# Editing a nanobody against a DUF2007 domain

The starting nanobody lay across two helices of its target, a DUF2007 domain-containing protein from Bacteroidales. CDR3 met the first helix, CDR1 and CDR2 reached the second, and CDR2 and the framework covered the turn after the first.

Target sequence: MKDLKSKTLILRTYETLAEAMYDKQALEQGGIQSFLSDSTVVQLYPMFSSPFGGIKLHVFEHDEEAANKLLDEIHADEKP

Starting design: QVQLQESGGGLVQAGGSLRLSCAASGSISSRNLRTWYRQAPGKQREWVATMISEDSLRYASSVEGRFTLSRDNAKNTVYLQMNSLKPEDTAVYYCNLLTRGGNYWGQGTQVTVSS

Predicted starting complex, target first:
């Protein structure tokens, strides 16, 4: 399982930074490292966010299954 | 409005055990994260363990095998059972509750492990 060059993948895509940050925080509080792409650019320059499907949440490939399980569980109630 | 109350901290000798409680008051969804963090003097706050659900628990590698999460749904309380305590576990332990409506913190409970 040791990978000197860790790969990441896009786990989820969001329309708003607020939604992305909630999921990022949830993953990190579950011990899963995650990253938002273009979040600073989107926050300061919204005009750069629209063409490619919004804000992207990335995780390391080896965390994909655990991350999906965690997010699926916290989103089971779609009206928090 | 949600309030968290930690309890169960104290002084214990190395090798001993303590059980921390994090009781939540107010109306909260069962779909929330209850997380324990700890902060030792002069160090950054450290993630310890998170209860995602009864069947989905995650632990920091430094405590795995020694600490166990559980909950009492009737009391809306999550417990952290800490066994085989080491002086390195000395810290203030904080409970956090993450919901879509807010991110809530308790005030902390001191755990001191003497050698």
């Amino acid at each position: 399982m040791k990978d000197l060059k860790s790969k990441t993948l896009i786990l989820r895509t969001y329309e708003t930074l607020a939604e992305a940050m909630y999921d990022k925080q949830a993953l990190e509080q579950g011990g899963i490292q995650s990253f938002l792409s273009d979040s600073t650019v989107v926050q300061l320059y919204p005009m750069f966010s629209s063409p490619f499907g919004g804000i992207k949440l990335h995780v390391f490939e080896h965390d994909e299954e655990a991350a999906n399980k965690l997010l699926d569980e916290i989103h089971a109630d779609e009206k928090p | 409005q949600v309030q968290l109350q930690e309890s169960g901290g104290g002084l214990v000798q190395a090798g001993g055990s303590l059980r921390l409680s994090c009781a939540a008051s107010g109306s909260i969804s069962s779909r929330n994260l209850r997380t324990w963090y700890r902060q030792a003097p002069g160090k950054q706050r450290e993630w310890v363990a998170t209860m995602i659900s009864e069947d989905s628990l995650r632990y920091a590698s430094s405590v795995e095998g020694r600490f166990t999460l559980s909950r009492d749904n009737a009391k809306n309380t999550v417990y952290l059972q800490m066994n085989s305590l080491k002086p390195e576990d000395t810290a203030v332990y904080y409970c956090n509750l993450l919901t879509r409506g807010g991110n809530y913190w308790g005030q902390g409970t001191q755990v001191t492990v003497s050698s």

Residues are numbered sequentially along each chain, without an antibody numbering scheme. All structures, and all gains, losses and neutral effects, were computed rather than measured. Each candidate was made from and compared with the best design so far, called the template. Edited residues always belong to the binder.

## CDR2 and the second helix

The first candidate carried S56->Y, replacing a serine that only grazed target K69 and E73. It ranked far higher and became the template. The tyrosine packed against target A66 and K69, and binder R31 gained a salt bridge to target E73. The ring probably covered helix surface that serine was too short to reach.

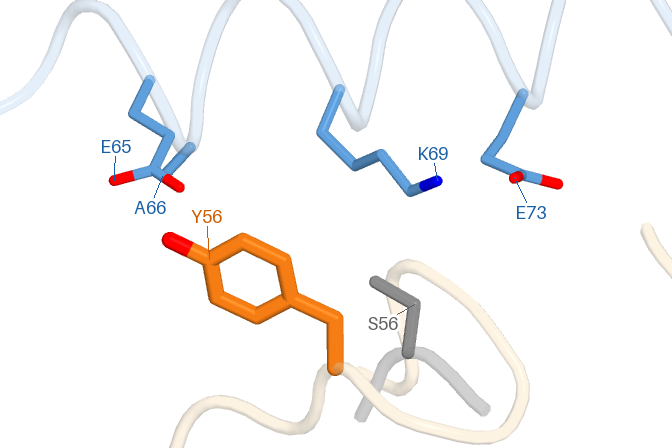
S56->Y beside target A66, K69 and E73, with the old side chain gray, the new one orange and target residues blue. Dashes in these pictures mark polar contacts in a single prediction; the description keeps to bonds found in a majority of the models.

## The CDR1 edge

S29->R replaced a serine in marginal contact with target D77. The ranking was essentially unchanged, and the template stayed. Despite its complementary charge, arginine also only brushed D77, while binder R31 lost its salt bridge to target E73.

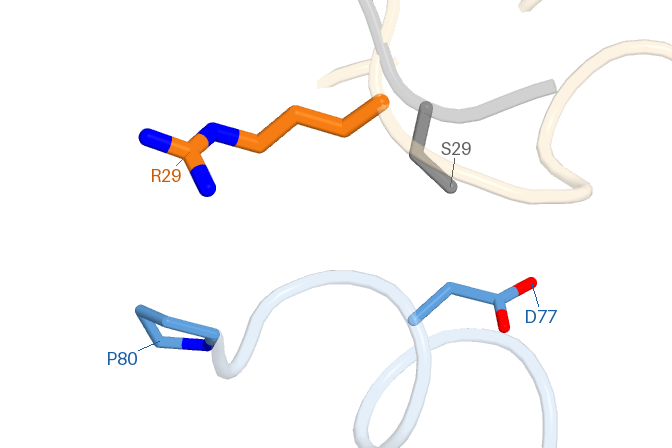
S29->R with target D77 and P80.

N32->G removed another side chain that skimmed target D77. This was a predicted loss and was discarded. Glycine stayed just as peripheral, but binder Y37 and R58 lost hydrogen bonds to the target backbone. Added loop flexibility may have shifted the fit.

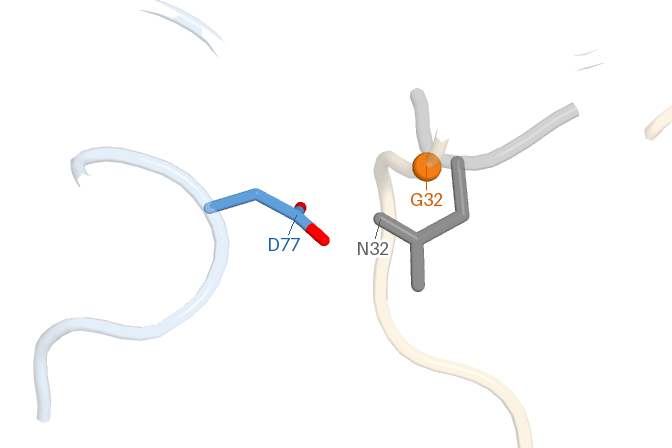
N32->G near target D77.

R34->W exchanged an arginine lying loosely against target L70, E73 and I74. The candidate ranked lower and was dropped. Tryptophan found no stable contact, and binder Y37 lost its hydrogen bond to the backbone of target E28. Removing a positive charge near E73 may have contributed.

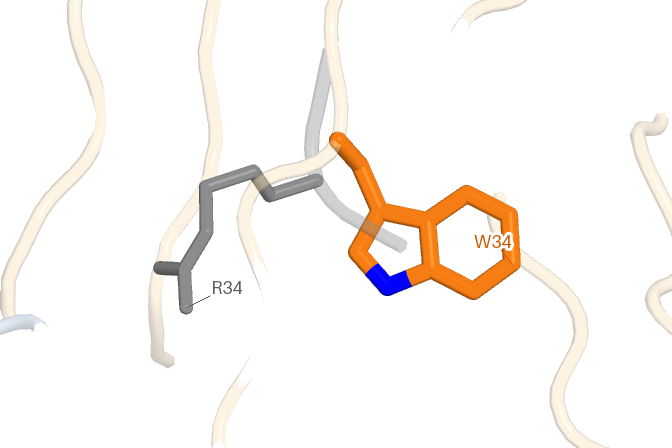
R34->W, with the old binder laid onto the new pose and no target residue close enough to draw.

## The central face across both helices

One candidate combined S29->A, N32->S, I52->V and T99->S. I52 had packed against target A66, K69 and L70, whereas the others only brushed target D77 or Y22. It ranked level with the template and was not adopted. Valine kept K69 and L70, and the other positions remained marginal, suggesting tolerance of these modest changes.

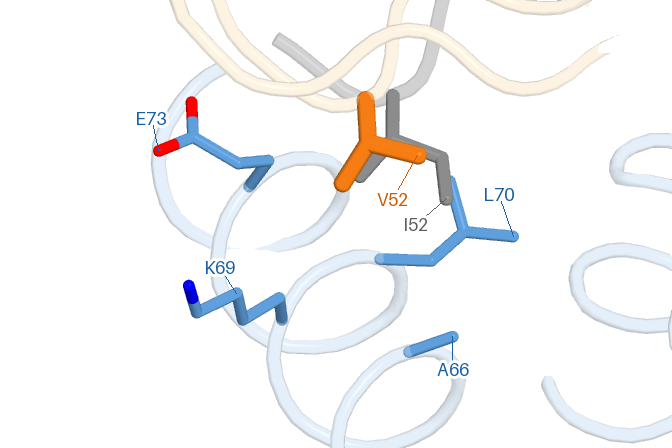
I52->V with target A66, K69, L70 and E73.

T50->R replaced a threonine that hydrogen-bonded to the backbone of target Q29 and rested on target G30. The predicted loss was large, so the edit was rejected. Arginine reached the backbone of target A26 and packed on Q29 and G30, but the bonds from binder R31 and Y37 to the target disappeared. A long, charged side chain probably crowded this close approach.

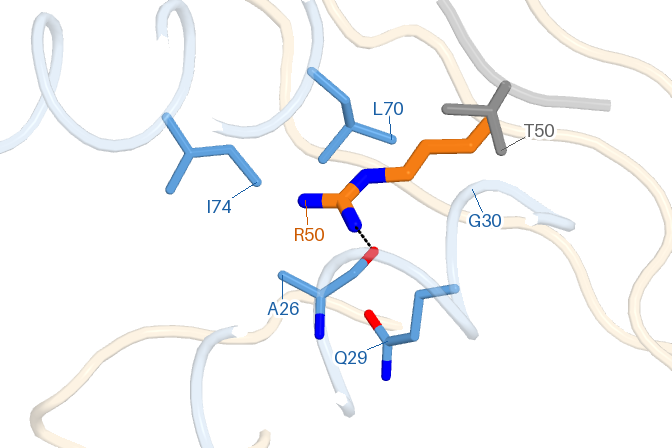
T50->R among target A26, Q29, G30, L70 and I74.

The next candidate carried T50->A, D55->E, L98->F and T99->Q. T50 had sat against target Q29 and G30, and L98 against target Y22, Q25 and A26. D55 had no stable contact, and T99 grazed target Y22. The set ranked better and became the template. Alanine gave up the hydrogen bond but kept G30, phenylalanine extended the packing to Q29, and binder Y37 gained a hydrogen bond to that glutamine. E55 and Q99 added no contacts. Fuller coverage of the helix was a plausible cause, although the edits were not separated.

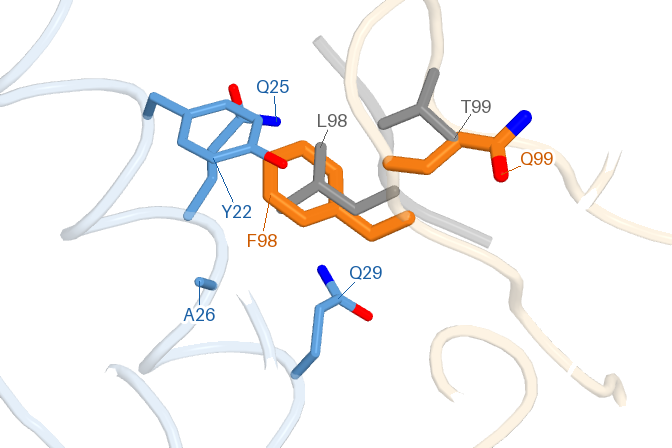
L98->F and T99->Q with target Y22, Q25, A26 and Q29.

F98->A removed the ring lying across target Y22, Q25, A26 and Q29. The edit was expected to hurt, and phenylalanine stayed. Alanine made only faint contact with Q25 and Q29, and a new hydrogen bond from binder N103 to target Q29 apparently could not compensate. This supported a need for bulk here, without showing that phenylalanine outperformed leucine.

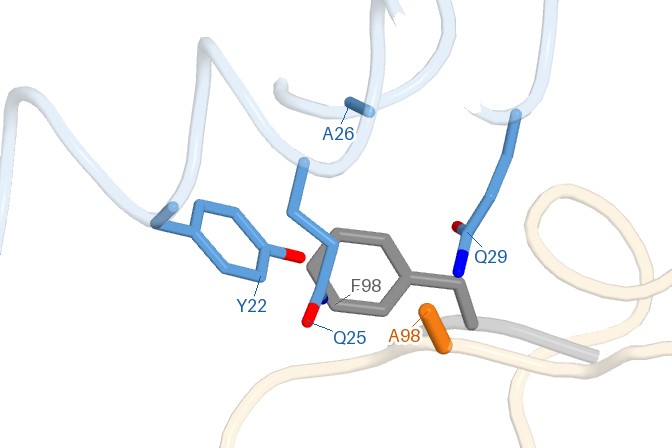
F98->A facing target Y22, Q25, A26 and Q29.

## The CDR2 flanks

S53->I replaced a serine packed against target E73. A predicted gain made this candidate the template. Isoleucine itself scarcely met E73, so its own contacts did not explain the result. Elsewhere, binder S30 gained a hydrogen bond to target D77 and binder R31 settled against target I74 and A76, suggesting an indirect change in seating.

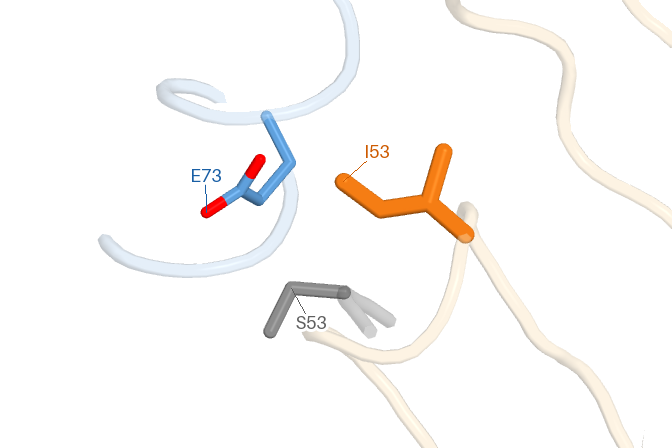
S53->I near target E73, with the old binder laid onto the new pose.

R58->H altered an arginine that hydrogen-bonded to the backbone of target G31, packed on target G31 and I32, and formed a salt bridge with target D63. The effect was neutral, and arginine was kept. Histidine retained only the G31 packing, so the polar contacts seemed to add little, perhaps because water competed for them.

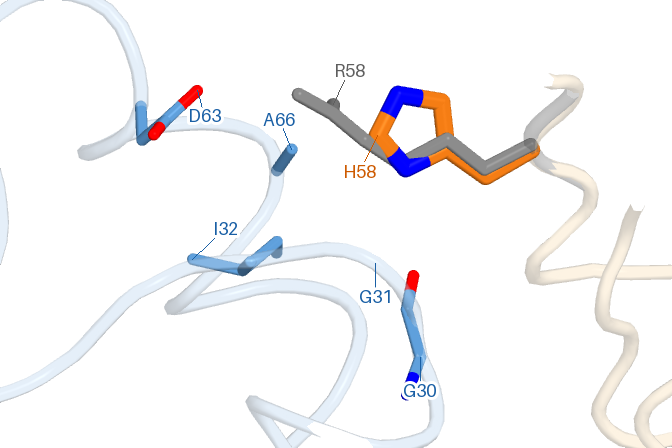
R58->H with target G30, G31, I32 and D63.

## Contacts across the three loops

L33->F, T35->S, E55->F and F98->L were made together. L33 had packed on target A26, Q29 and G30, and T35 had hydrogen-bonded to the Q29 backbone. E55 now paired with target K69, close to the like-charged E73, while F98 covered target Y22, Q25, A26 and Q29. The candidate ranked far worse and was discarded. No reliable binding pose emerged. Leucine had served at position 98 earlier, so crowding at 33 or the lost salt bridge seemed likelier causes, though neither was isolated.

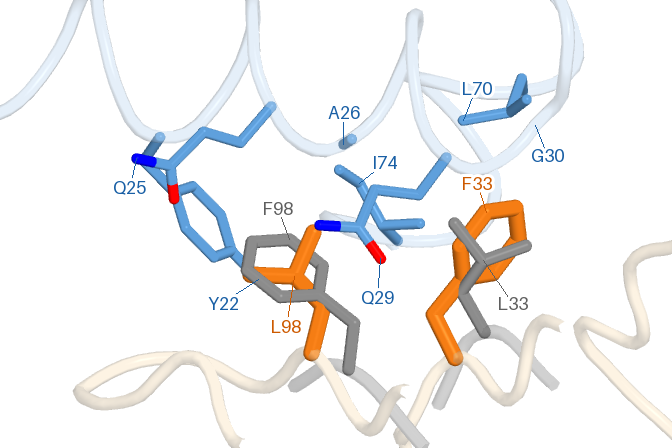
F98->L and L33->F with target Y22, Q25, A26, Q29 and G30.

Another candidate combined L33->A, A50->R, R100->S and N103->D. L33 and A50 had both touched target G30, with L33 also covering A26 and Q29. R100 had formed salt bridges to target E19 and E78 and engaged target Y22, and N103 had hydrogen-bonded to target Q29. A large predicted loss left the template in place. The model could not place this binder with confidence. Arginine at 50 had already been unfavorable alone, and the lost packing and more negative CDR3 may have compounded its effect.

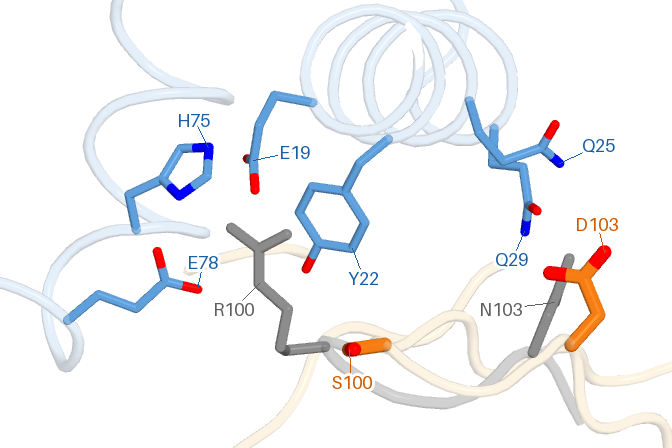
R100->S and N103->D near target E19, Y22, Q29 and E78, with the variant laid onto the earlier design's pose.

S29->Y, N32->F, I53->W and N96->L formed the next set. S29 and N96 had hydrogen-bonded to target D77 and Q29, respectively, while N32 grazed target I74 and I53 grazed target E73. This candidate ranked far lower and was dropped. Both hydrogen bonds vanished, none of the new rings packed firmly, and binder L33 and E55 lost contacts. The design appeared to have traded polar partners for unused bulk.

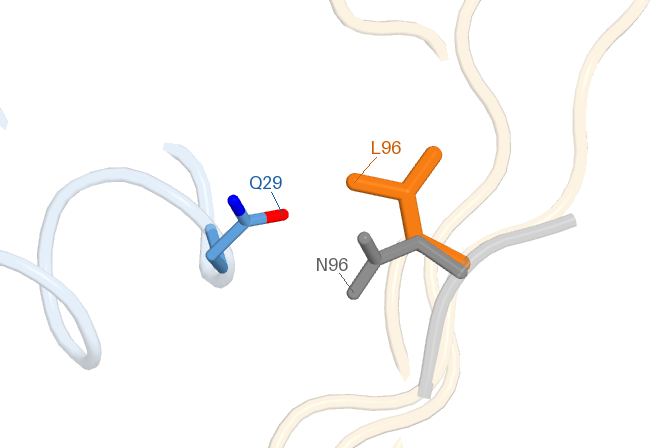
N96->L beside target Q29.

L33->Y, I53->K, Y56->E and F98->P were then combined. L33 and F98 had covered the first helix, and I53 had skimmed target E73. Y56 now packed on target G30, I32, A66 and L70 and hydrogen-bonded to the G30 backbone. The edits were expected to hurt greatly and were not kept. The pose was too uncertain to assign contacts. Losing both aromatic contacts was a plausible cause, and proline may also have distorted CDR3.

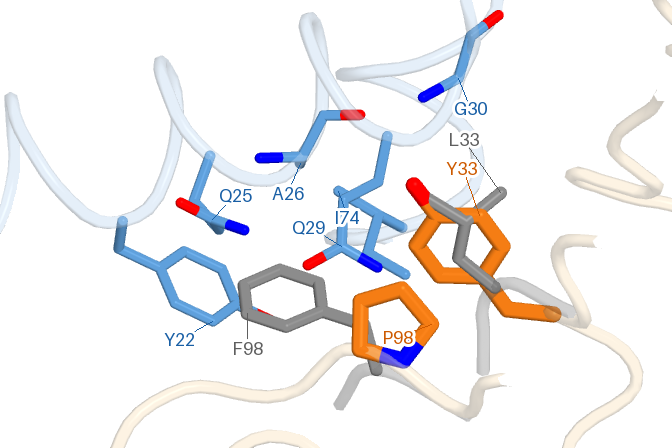
L33->Y and F98->P near target Y22, A26, Q29 and G30, with the variant laid onto the earlier design's pose.

## The turn and its neighboring helices

L33->T shortened the side chain resting on target A26, Q29 and G30. It ranked worse, so leucine remained. Threonine only brushed target Q29 and I74, and binder S29 and S30 lost their hydrogen bonds to target D77. New polar contacts elsewhere apparently did not replace leucine's hydrophobic packing.

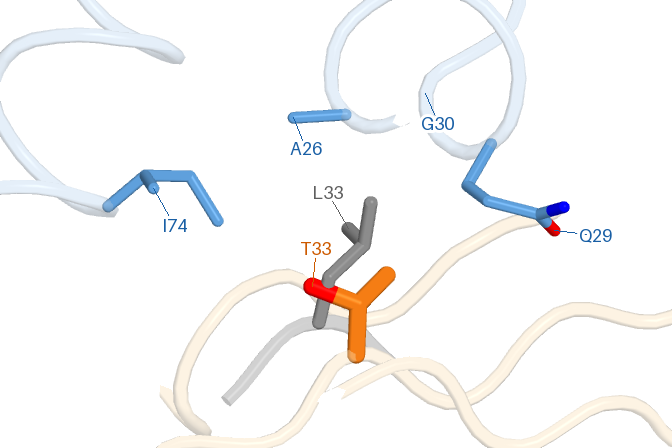
L33->T with target A26, Q29, G30 and I74.

R58->K replaced the arginine engaging target G31, I32 and D63. The ranking held steady, and the template was retained. Lysine packed on G31 and I32 without the hydrogen bond or salt bridge, again suggesting that those bonds were dispensable.

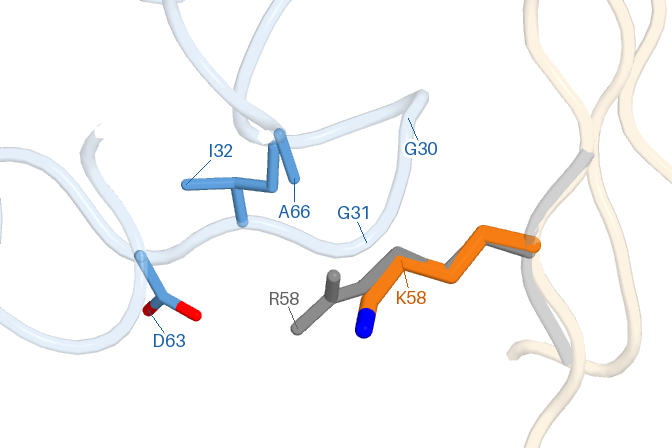
R58->K with target G31, I32 and D63.

I52->V trimmed a side chain now packed against target L70, E73 and I74. No appreciable change was predicted, and isoleucine stayed. Valine kept only the E73 contact, implying that the extra packing mattered little.

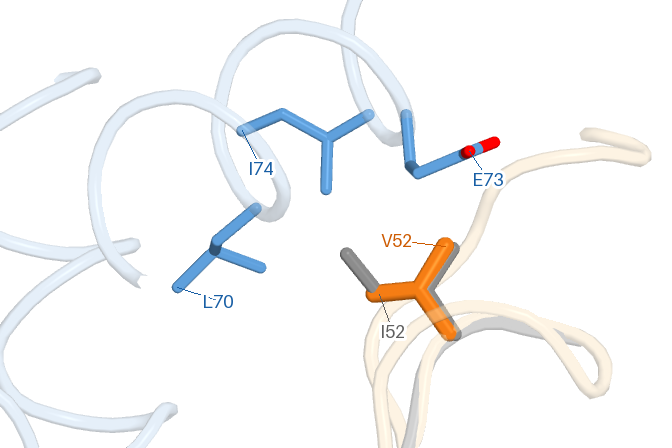
I52->V facing target L70, E73 and I74.

## The overall interface

The best design carried T50->A, S53->I, D55->E, S56->Y, L98->F and T99->Q. It ranked far higher than the start, with a confidently modelled interface.

Final design: QVQLQESGGGLVQAGGSLRLSCAASGSISSRNLRTWYRQAPGKQREWVAAMIIEEYLRYASSVEGRFTLSRDNAKNTVYLQMNSLKPEDTAVYYCNLFQRGGNYWGQGTQVTVSS

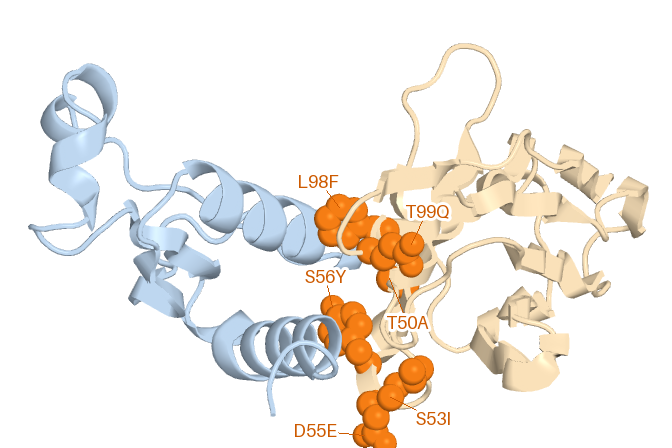
The final complex, with the target pale blue, the binder pale orange and side chains that differ from the start as orange spheres.

The predictions favored close packing on the target's first helix and the turn after it, from Y22 to I32. On the binder, this meant a large hydrophobic side chain at 98, leucine at 33, a small residue at 50, and tyrosine at 56 spanning the turn and target A66 and L70. Isoleucine at 53 was also preferred, probably for indirect reasons.

Polar contacts surrounded this core, although their individual value was not established. Binder T35, W47, N96 and N103 hydrogen-bonded to target Q29. Binder R31 paired with target E73, binder E55 with target K69, and binder R100 with target E19 and E78. Binder position 52 tolerated valine, and position 58 accepted histidine or lysine.

The predictions argued against arginine at binder position 50, against shrinking 33 to threonine or 98 to alanine, and against glycine at 32 or tryptophan at 34. They also disfavored combinations that gave up established packing or hydrogen bonds for bulk with nothing to rest on.